The binder covers a mostly helical surface of a CBS domain-containing protein from Halobacteria, where exposed hydrophobic side chains are bordered by polar and charged ones. It is a 66-residue minibinder with three helices. Every structure and every effect on binding described here comes from computer modelling, not from measurement.

Target sequence: MAVIDIARQTVVTVEPEATLSDIVQTMRTKRVGSVIVVAEGEPIGLVSDRDLAFEVLEGDGATNSTPVSEIVSGDLLTVAADAGIYDLLEKMSRKGVRRVPVVEDGDLVGIVSLSDIVVLLGMELQQIANIIRSVSPAYERLPRSDGDRPY

Starting binder sequence: QPITFIDLLEAIENFDPNSPEDLQQIYDLLSDIAPLVEDDPDAKTVVNNLRRTFEDILEAREKAKQ

Backbone model:
């Protein structure tokens, strides 16, 4: 199973020149908690509402008119569209991130989150767990010879 | 903390459904994952349903031993 098979293909993006005010409005309108900063098709940053709160409240000099390009670090973890899920999880763990842009030839093609992976695999596990639960009390009352004897 | 989810995937791949120890391990890993997805309602629901299902299995097997 490749990362692109589970990635969200509709991704909310902003240009590097977008202001922090523009991003907050985009987050509110699109009902998202993060956006990807894209320059010429390439993801160059990921900004969350938490990141914005820290930049405004604790940052030095950041204002509503500050371009987002001034606050992105340039060290963005991305994952190839054809990469495997275990490789993605390892990279997420190493970098301490829960959302990763998906790229193909350097261009943004999607985003994948830990929650997306949890939902997908957790639904599979739930089916197995339901089967195990359904058979657990069956050991007590097995109908053997008594129930089928007409005599 | 995503490493915990790798541990869950490995536990799922290798678990013995007749082993209380394996079932308990999966329950404990799900409990460790729950706070990582607290802000996603769908993931939260999936994890919580799983935790309850495994809790029910463990309780049923404990009663069967008595």
């Amino acid at each position: 199973m490749a990362v692109i098979d589970i990635a969200r293909q509709t991704v909310v993006t902003v240009e590097p020149e977008a202001t922090l005010s523009d991003i907050v409005q985009t987050m509110r309108t699109k009902r998202v908690g993060s956006v990807i900063v894209v320059a010429e098709g390439e993801p160059i940053g990921l900004v969350s509402d938490r990141d914005l709160a820290f930049e405004v409240l604790e940052g030095d000099g950041a204002t509503n008119s500050t371009p987002v390009s001034e606050i992105v670090s340039g060290d963005l973890l991305t994952v190839a569209a054809d990469a495997g899920i275990y490789d993605l999880l390892e990279k997420m763990s190493r970098k301490g991130v829960r959302r990763v842009p998906v790229v193909e030839d350097g261009d943004l093609v999607g985003i994948v989150s830990l929650s997306d992976i949890v939902v997908l695999l957790g639904m599979e596990l739930q089916q197995i767990a339901n089967i195990i639960r359904s058979v657990s009390p069956a050991y007590e009352r097995l109908p053997r010879s008594d129930g089928d004897r007409p005599y | 903390q995503p490493i915990t989810f790798i541990d869950l995937l490995e536990a799922i791949e290798n678990f013995d459904p007749n082993s209380p120890e394996d079932l308990q391990q999966i329950y404990d890993l799900l409990s460790d994952i729950a706070p990582l997805v607290e802000d996603d309602p769908d993931a939260k629901t999936v994890v919580n349903n799983l935790r309850r299902t495994f809790e029910d299995i463990l309780e049923a097997r404990e009663k069967a031993k008595q």

At the start, binder helix 1 lies against the target's Y86, L89 and L121, while helix 3 runs from target S115 to R133. Substitutions are always in the binder, and residues numbered above 66 are always the target's. Each design is compared with its parent, the best design up to that point.

## Design 1

The L9T+T53L mutant should bind far less avidly than the parent. L9 rests against target Y86 and L121, and T53 hydrogen-bonds to Q126. The substitutions shorten a hydrophobic side chain and remove a hydroxyl. Either could matter, but the model finds no reliable binding mode to examine.

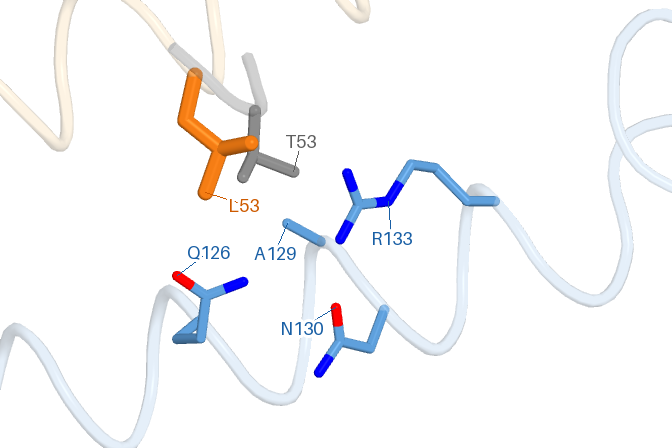
T53L beside target Q126, A129 and R133, with the old side chain gray, the new one orange and target residues blue. Each close-up shows one of several predicted models, with close polar atoms joined by dashes; some don't hold up in repeat predictions, and the text doesn't count them.

## Design 2

With E13M+P17R, predicted affinity falls. Binder E13 grazes target Y86, whereas methionine makes no lasting contact. Arginine at loop position 17 only brushes V135. Such marginal contacts do not explain the loss.

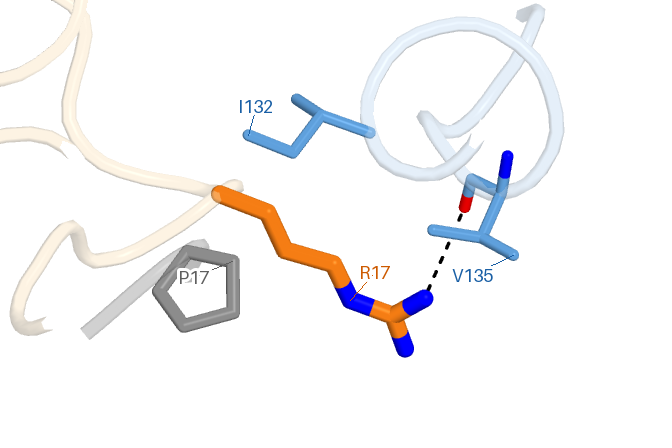
P17R with target I132 and V135.

## Design 3

For A43L+A60P, modelled binding gets much worse, and no dependable complex emerges. A43 sits against target S115, where leucine may be too bulky. A60 has no stable target contact, but proline could disrupt helix 3.

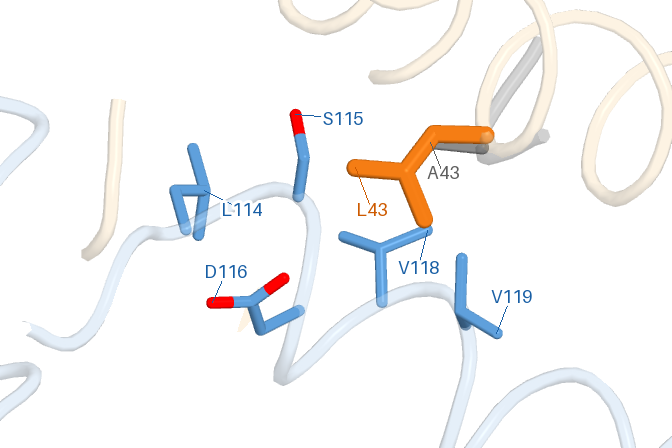
A43L laid onto the parent's pose, near target S115, V118 and V119.

## Design 4

Taking on F15V+L50Q+F54W is expected to improve binding. In helix 3, Q50 hydrogen-bonds to target Q126, where leucine could use only its backbone. W54 keeps L125, gives up A129 and reaches I128 and I132, while the smaller loop residue V15 keeps I128 but lets go of I132. Tryptophan plausibly fills space that F15 vacates.

The binder also shifts, bringing L8 onto target L121 and L9 onto I85, and taking F5 off I117 and L121. No single substitution can claim the gain, and all three are carried forward.

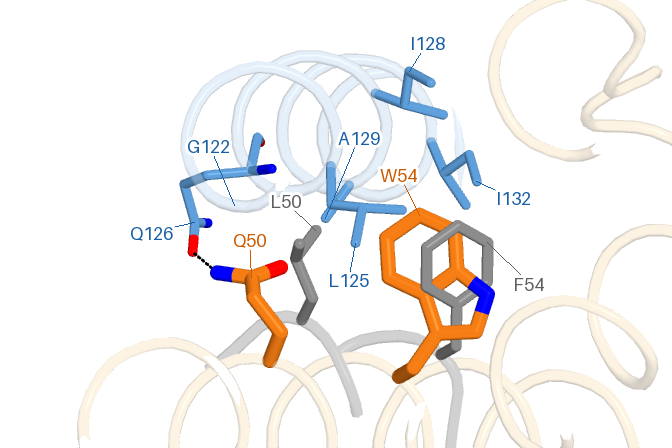
L50Q+F54W with target L125, Q126, I128 and I132.

## Design 5

The E13K+P17D+A43L variant's affinity probably sinks far below the parent's. K13 loses the hydrogen bond that E13 now makes to target Y86, and D17 puts a charge against hydrophobic I132. L43 touches S115 and V118 as alanine does, but binder L36 loses its backbone hydrogen bond to R98, perhaps through crowding.

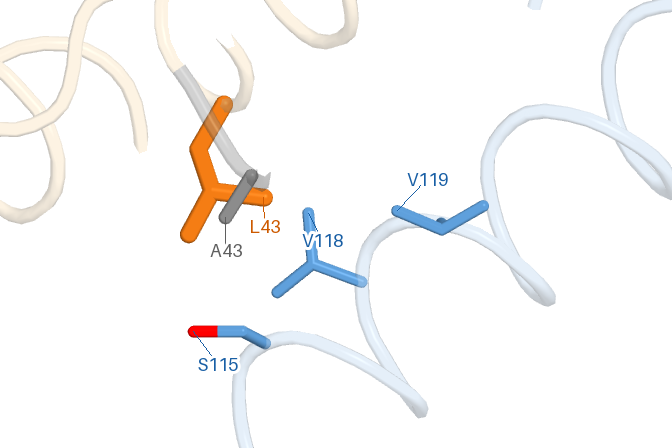
A43L with target S115, V118 and V119.

## Design 6

The P2L+P17V mutant should bind more avidly than the parent. At the start of helix 1, proline touches only target S93, while leucine also reaches M92 and L114. V17 keeps proline's contact with I132. The added hydrophobic coverage at position 2 is the likelier cause, though it is not tested alone. This design becomes the parent.

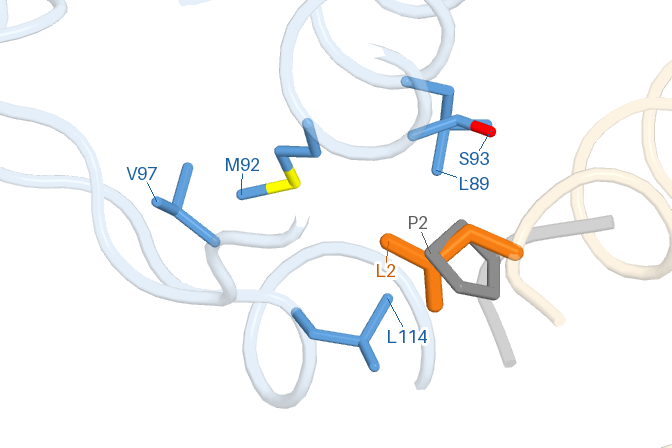
P2L with target M92, S93 and L114.

## Design 7

Under A43N+R61M, computed affinity holds about steady. N43 keeps alanine's contact with target V118 and adds a hydrogen bond to S115, while position 61 stays off the target. Contacts elsewhere are both gained and lost, possibly offsetting the new bond. The parent is retained.

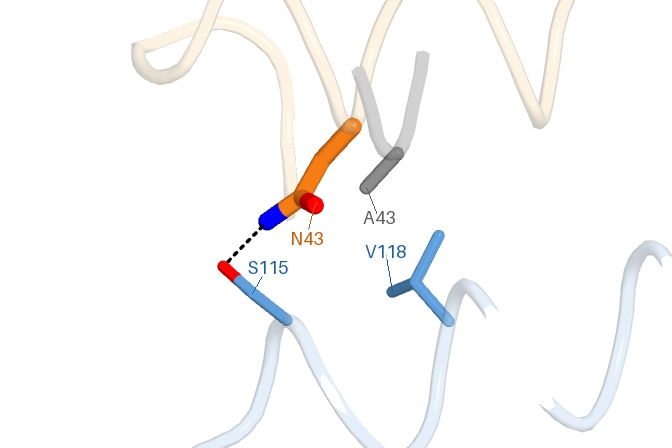
A43N with target S115 and V118.

## Design 8

When it comes to D56A+I57Y, predicted binding gets worse. Position 56 has no persistent target contact before or after. I57 nestles against target A129 and I132, but tyrosine keeps only I132, suggesting that the ring fits this spot less well.

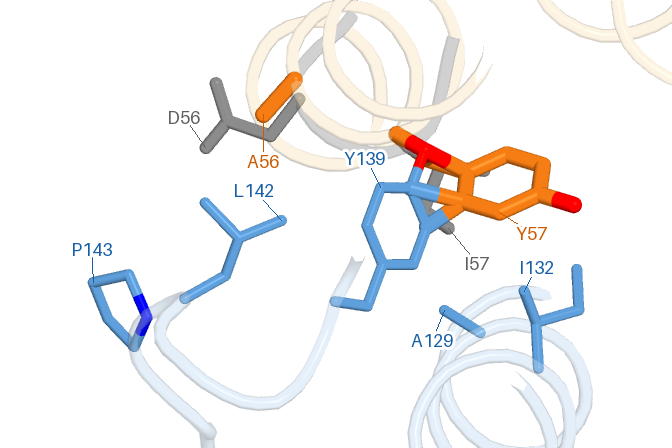
D56A+I57Y near target A129, I132 and Y139.

## Design 9

Adopting L23M+A60V is expected to leave binding about the same. M23 in helix 2 meets target I132 as leucine does. Near the end of helix 3, V60 settles against A138, Y139 and L142, an area that alanine only skims. This peripheral contact appears to add little, and neither substitution is kept.

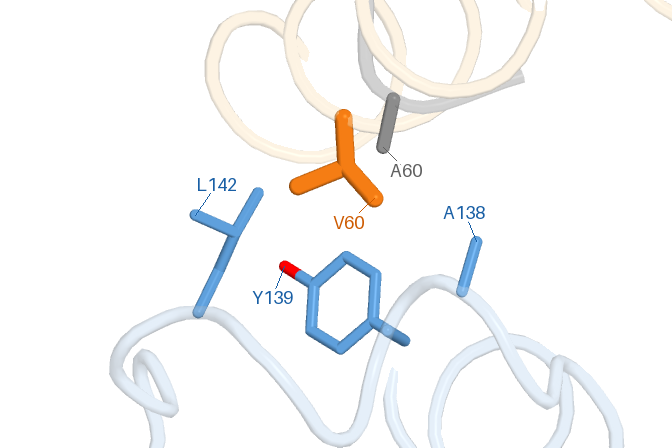
A60V with target A138, Y139 and L142.

## Design 10

The L36V+A43I variant's affinity probably drops below the parent's. V36 preserves the backbone hydrogen bond to target R98, and I43 adds L114 and S115 to alanine's contact with V118. However, binder L2 leaves L114 and L8 leaves L121, so the extra bulk may unseat helix 1.

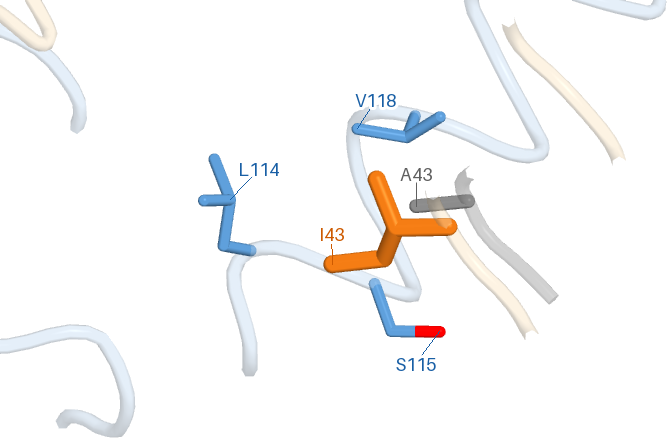
A43I with target L114, S115 and V118.

## Design 11

The F5Q+I6Y+E10M mutant should bind much less avidly than the parent. F5 spans target L89, L114 and V118, whereas glutamine retains only L114. Y6 and M10 keep their predecessors' partners around Y86. Replacing an aromatic ring with a polar amide on this hydrophobic patch is the most likely cost.

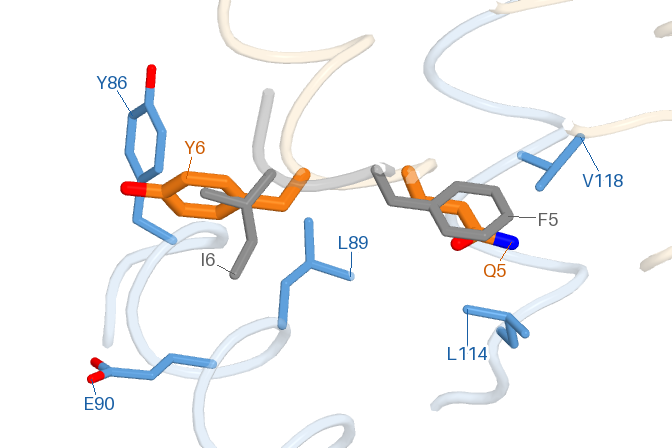
F5Q+I6Y with target Y86, L89, L114 and V118.

## Design 12

With D32Q+Q50L+R61M, modelled affinity falls. Positions 32 and 61 stay clear of the target. L50 keeps target L125 and picks up G122 but loses the hydrogen bond to Q126, which points to the value of glutamine's amide here.

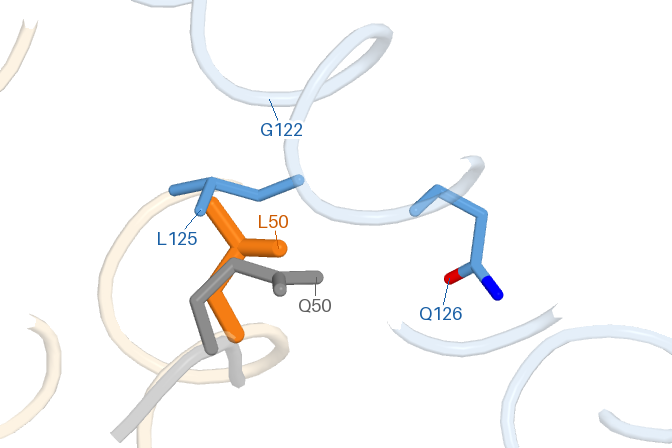
Q50L with target G122, L125 and Q126.

## Design 13

For I6L+Q50L+W54F, computed binding gets worse. L6 keeps target Y86 and L89 and adds E90. L50 again gives up Q126, and the smaller F54 holds L125 without reaching I128. Binder L9 also slips off I85 and L121, so several losses may contribute.

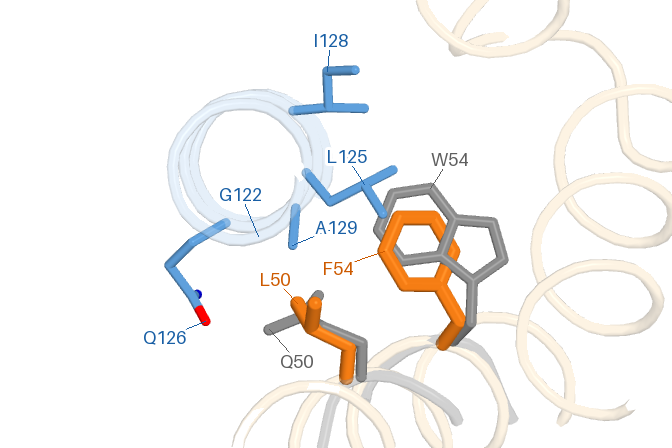
Q50L+W54F with target L125, Q126 and I128.

## Design 14

Were the binder to take on L8Y+T53H+R61V, the predicted result would be a large loss of binding. In the parent, L8 leans on target L121, T53 lies just within reach of Q126, A129 and R133, and R61 has no lasting partner. Rings at 8 or 53 may not fit, but the variant has no trustworthy pose to confirm this.

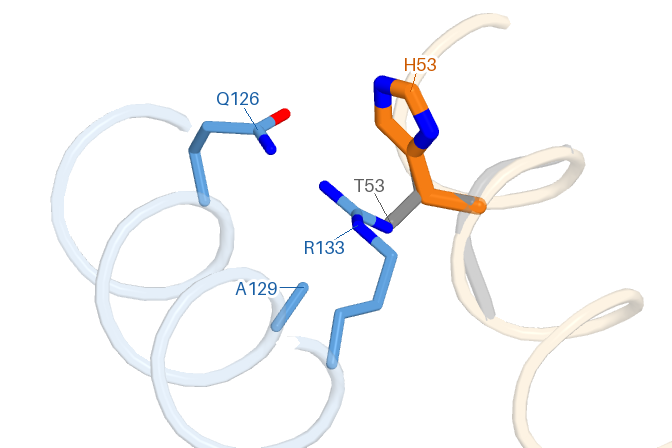
T53H near target Q126, A129 and R133.

## Design 15

The E10K+D56E variant's affinity probably stays level with the parent's. K10 remains against target Y86 with an added backbone hydrogen bond, and the longer E56 forms a salt bridge to R133. Exposed polar pairs compete with water, which may explain why they bring no clear gain. The parent stands.

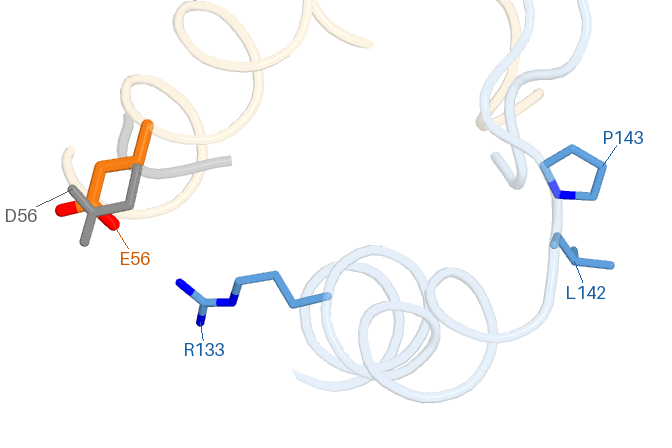
D56E with target R133, L142 and P143.

## Design 16

The Q50L+D56M mutant should bind less avidly than the parent. Neither residue at 56 engages the target steadily, and L50 once more trades Q126 for G122. Q50L now recurs in designs predicted to be weaker despite different accompanying substitutions, strengthening the case for glutamine.

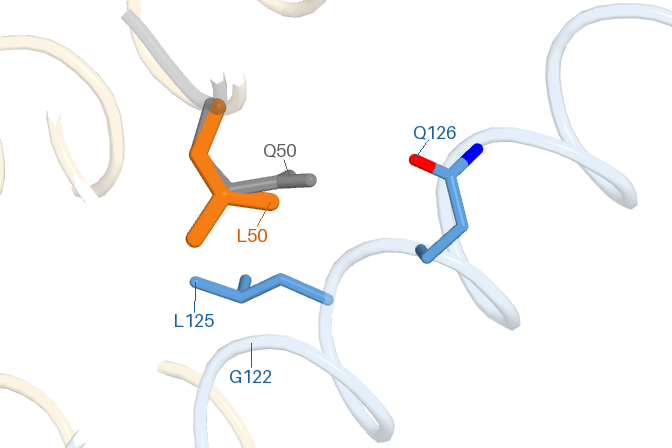
Q50L with target G122, L125 and Q126.

## Design 17

Under I3H+V37D+A43T, predicted affinity falls steeply, with no credible bound arrangement. In the parent, I3 grazes target S93, V37 grazes V118, and A43 rests on V118. A charge at 37 beside this hydrophobic residue, or a branched side chain at 43, could be responsible.

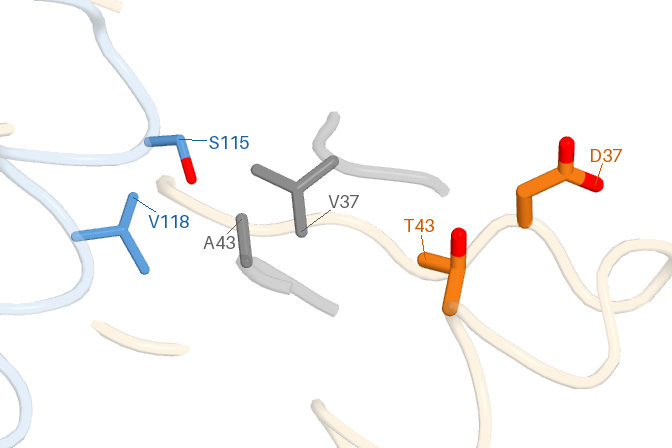
V37D+A43T laid onto the parent's pose, near target S115 and V118.

## Design 18

When it comes to L9E+Q50I, modelled binding gets worse. E9 keeps target Y86 and L121 but loses I85 and brings a negative charge near E124, which probably repels it. I50 still touches L125 and Q126 but lacks glutamine's hydrogen bond.

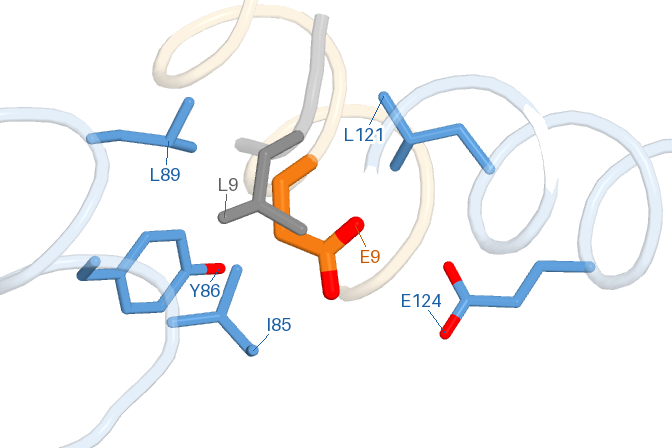
L9E with target I85, Y86, L121 and E124.

## What the predictions favor

The best design overall is design 6, carrying P2L+F15V+P17V+L50Q+F54W. It is predicted to bind far better than the starting binder, with a confidently modelled interface.

Final binder sequence: QLITFIDLLEAIENVDVNSPEDLQQIYDLLSDIAPLVEDDPDAKTVVNNQRRTWEDILEAREKAKQ

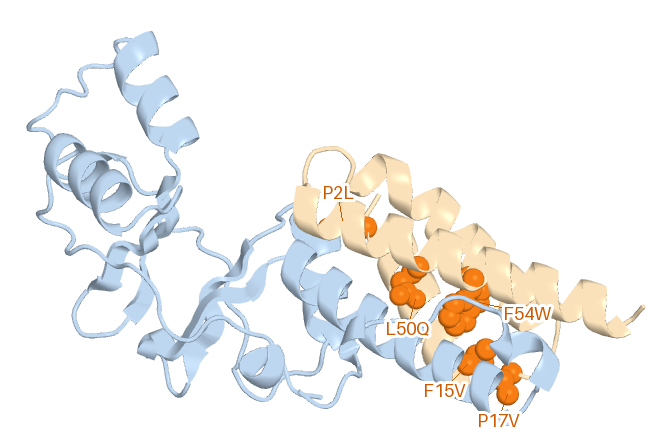
The final complex, with the target pale blue, the binder pale orange and side chains that differ from the start as orange spheres.

The predictions favor broad hydrophobic coverage, though the role of each position is inferred from combined substitutions. On binder helix 1, L2 covers target M92 and L114, aromatic F5 spans L89, L114 and V118, and aliphatic I6, L8 and L9 cover I85, Y86, L89 and L121. Further along, W54 and I57, with compact V15 and V17, cover target L125, I128, A129 and I132. The polar interaction most worth keeping appears to be binder Q50's hydrogen bond to target Q126, and the backbone of L36 supplies another to R98.

The predictions argue against polar or charged residues at binder positions 5 and 9, especially an acid near target E124, and against aliphatic replacements for Q50. Position 43 seems best left as alanine, with asparagine tolerated, and larger residues at 53 appear only in designs predicted to be far weaker. Extra peripheral contacts with target R133 or Y139 bring no evident predicted benefit.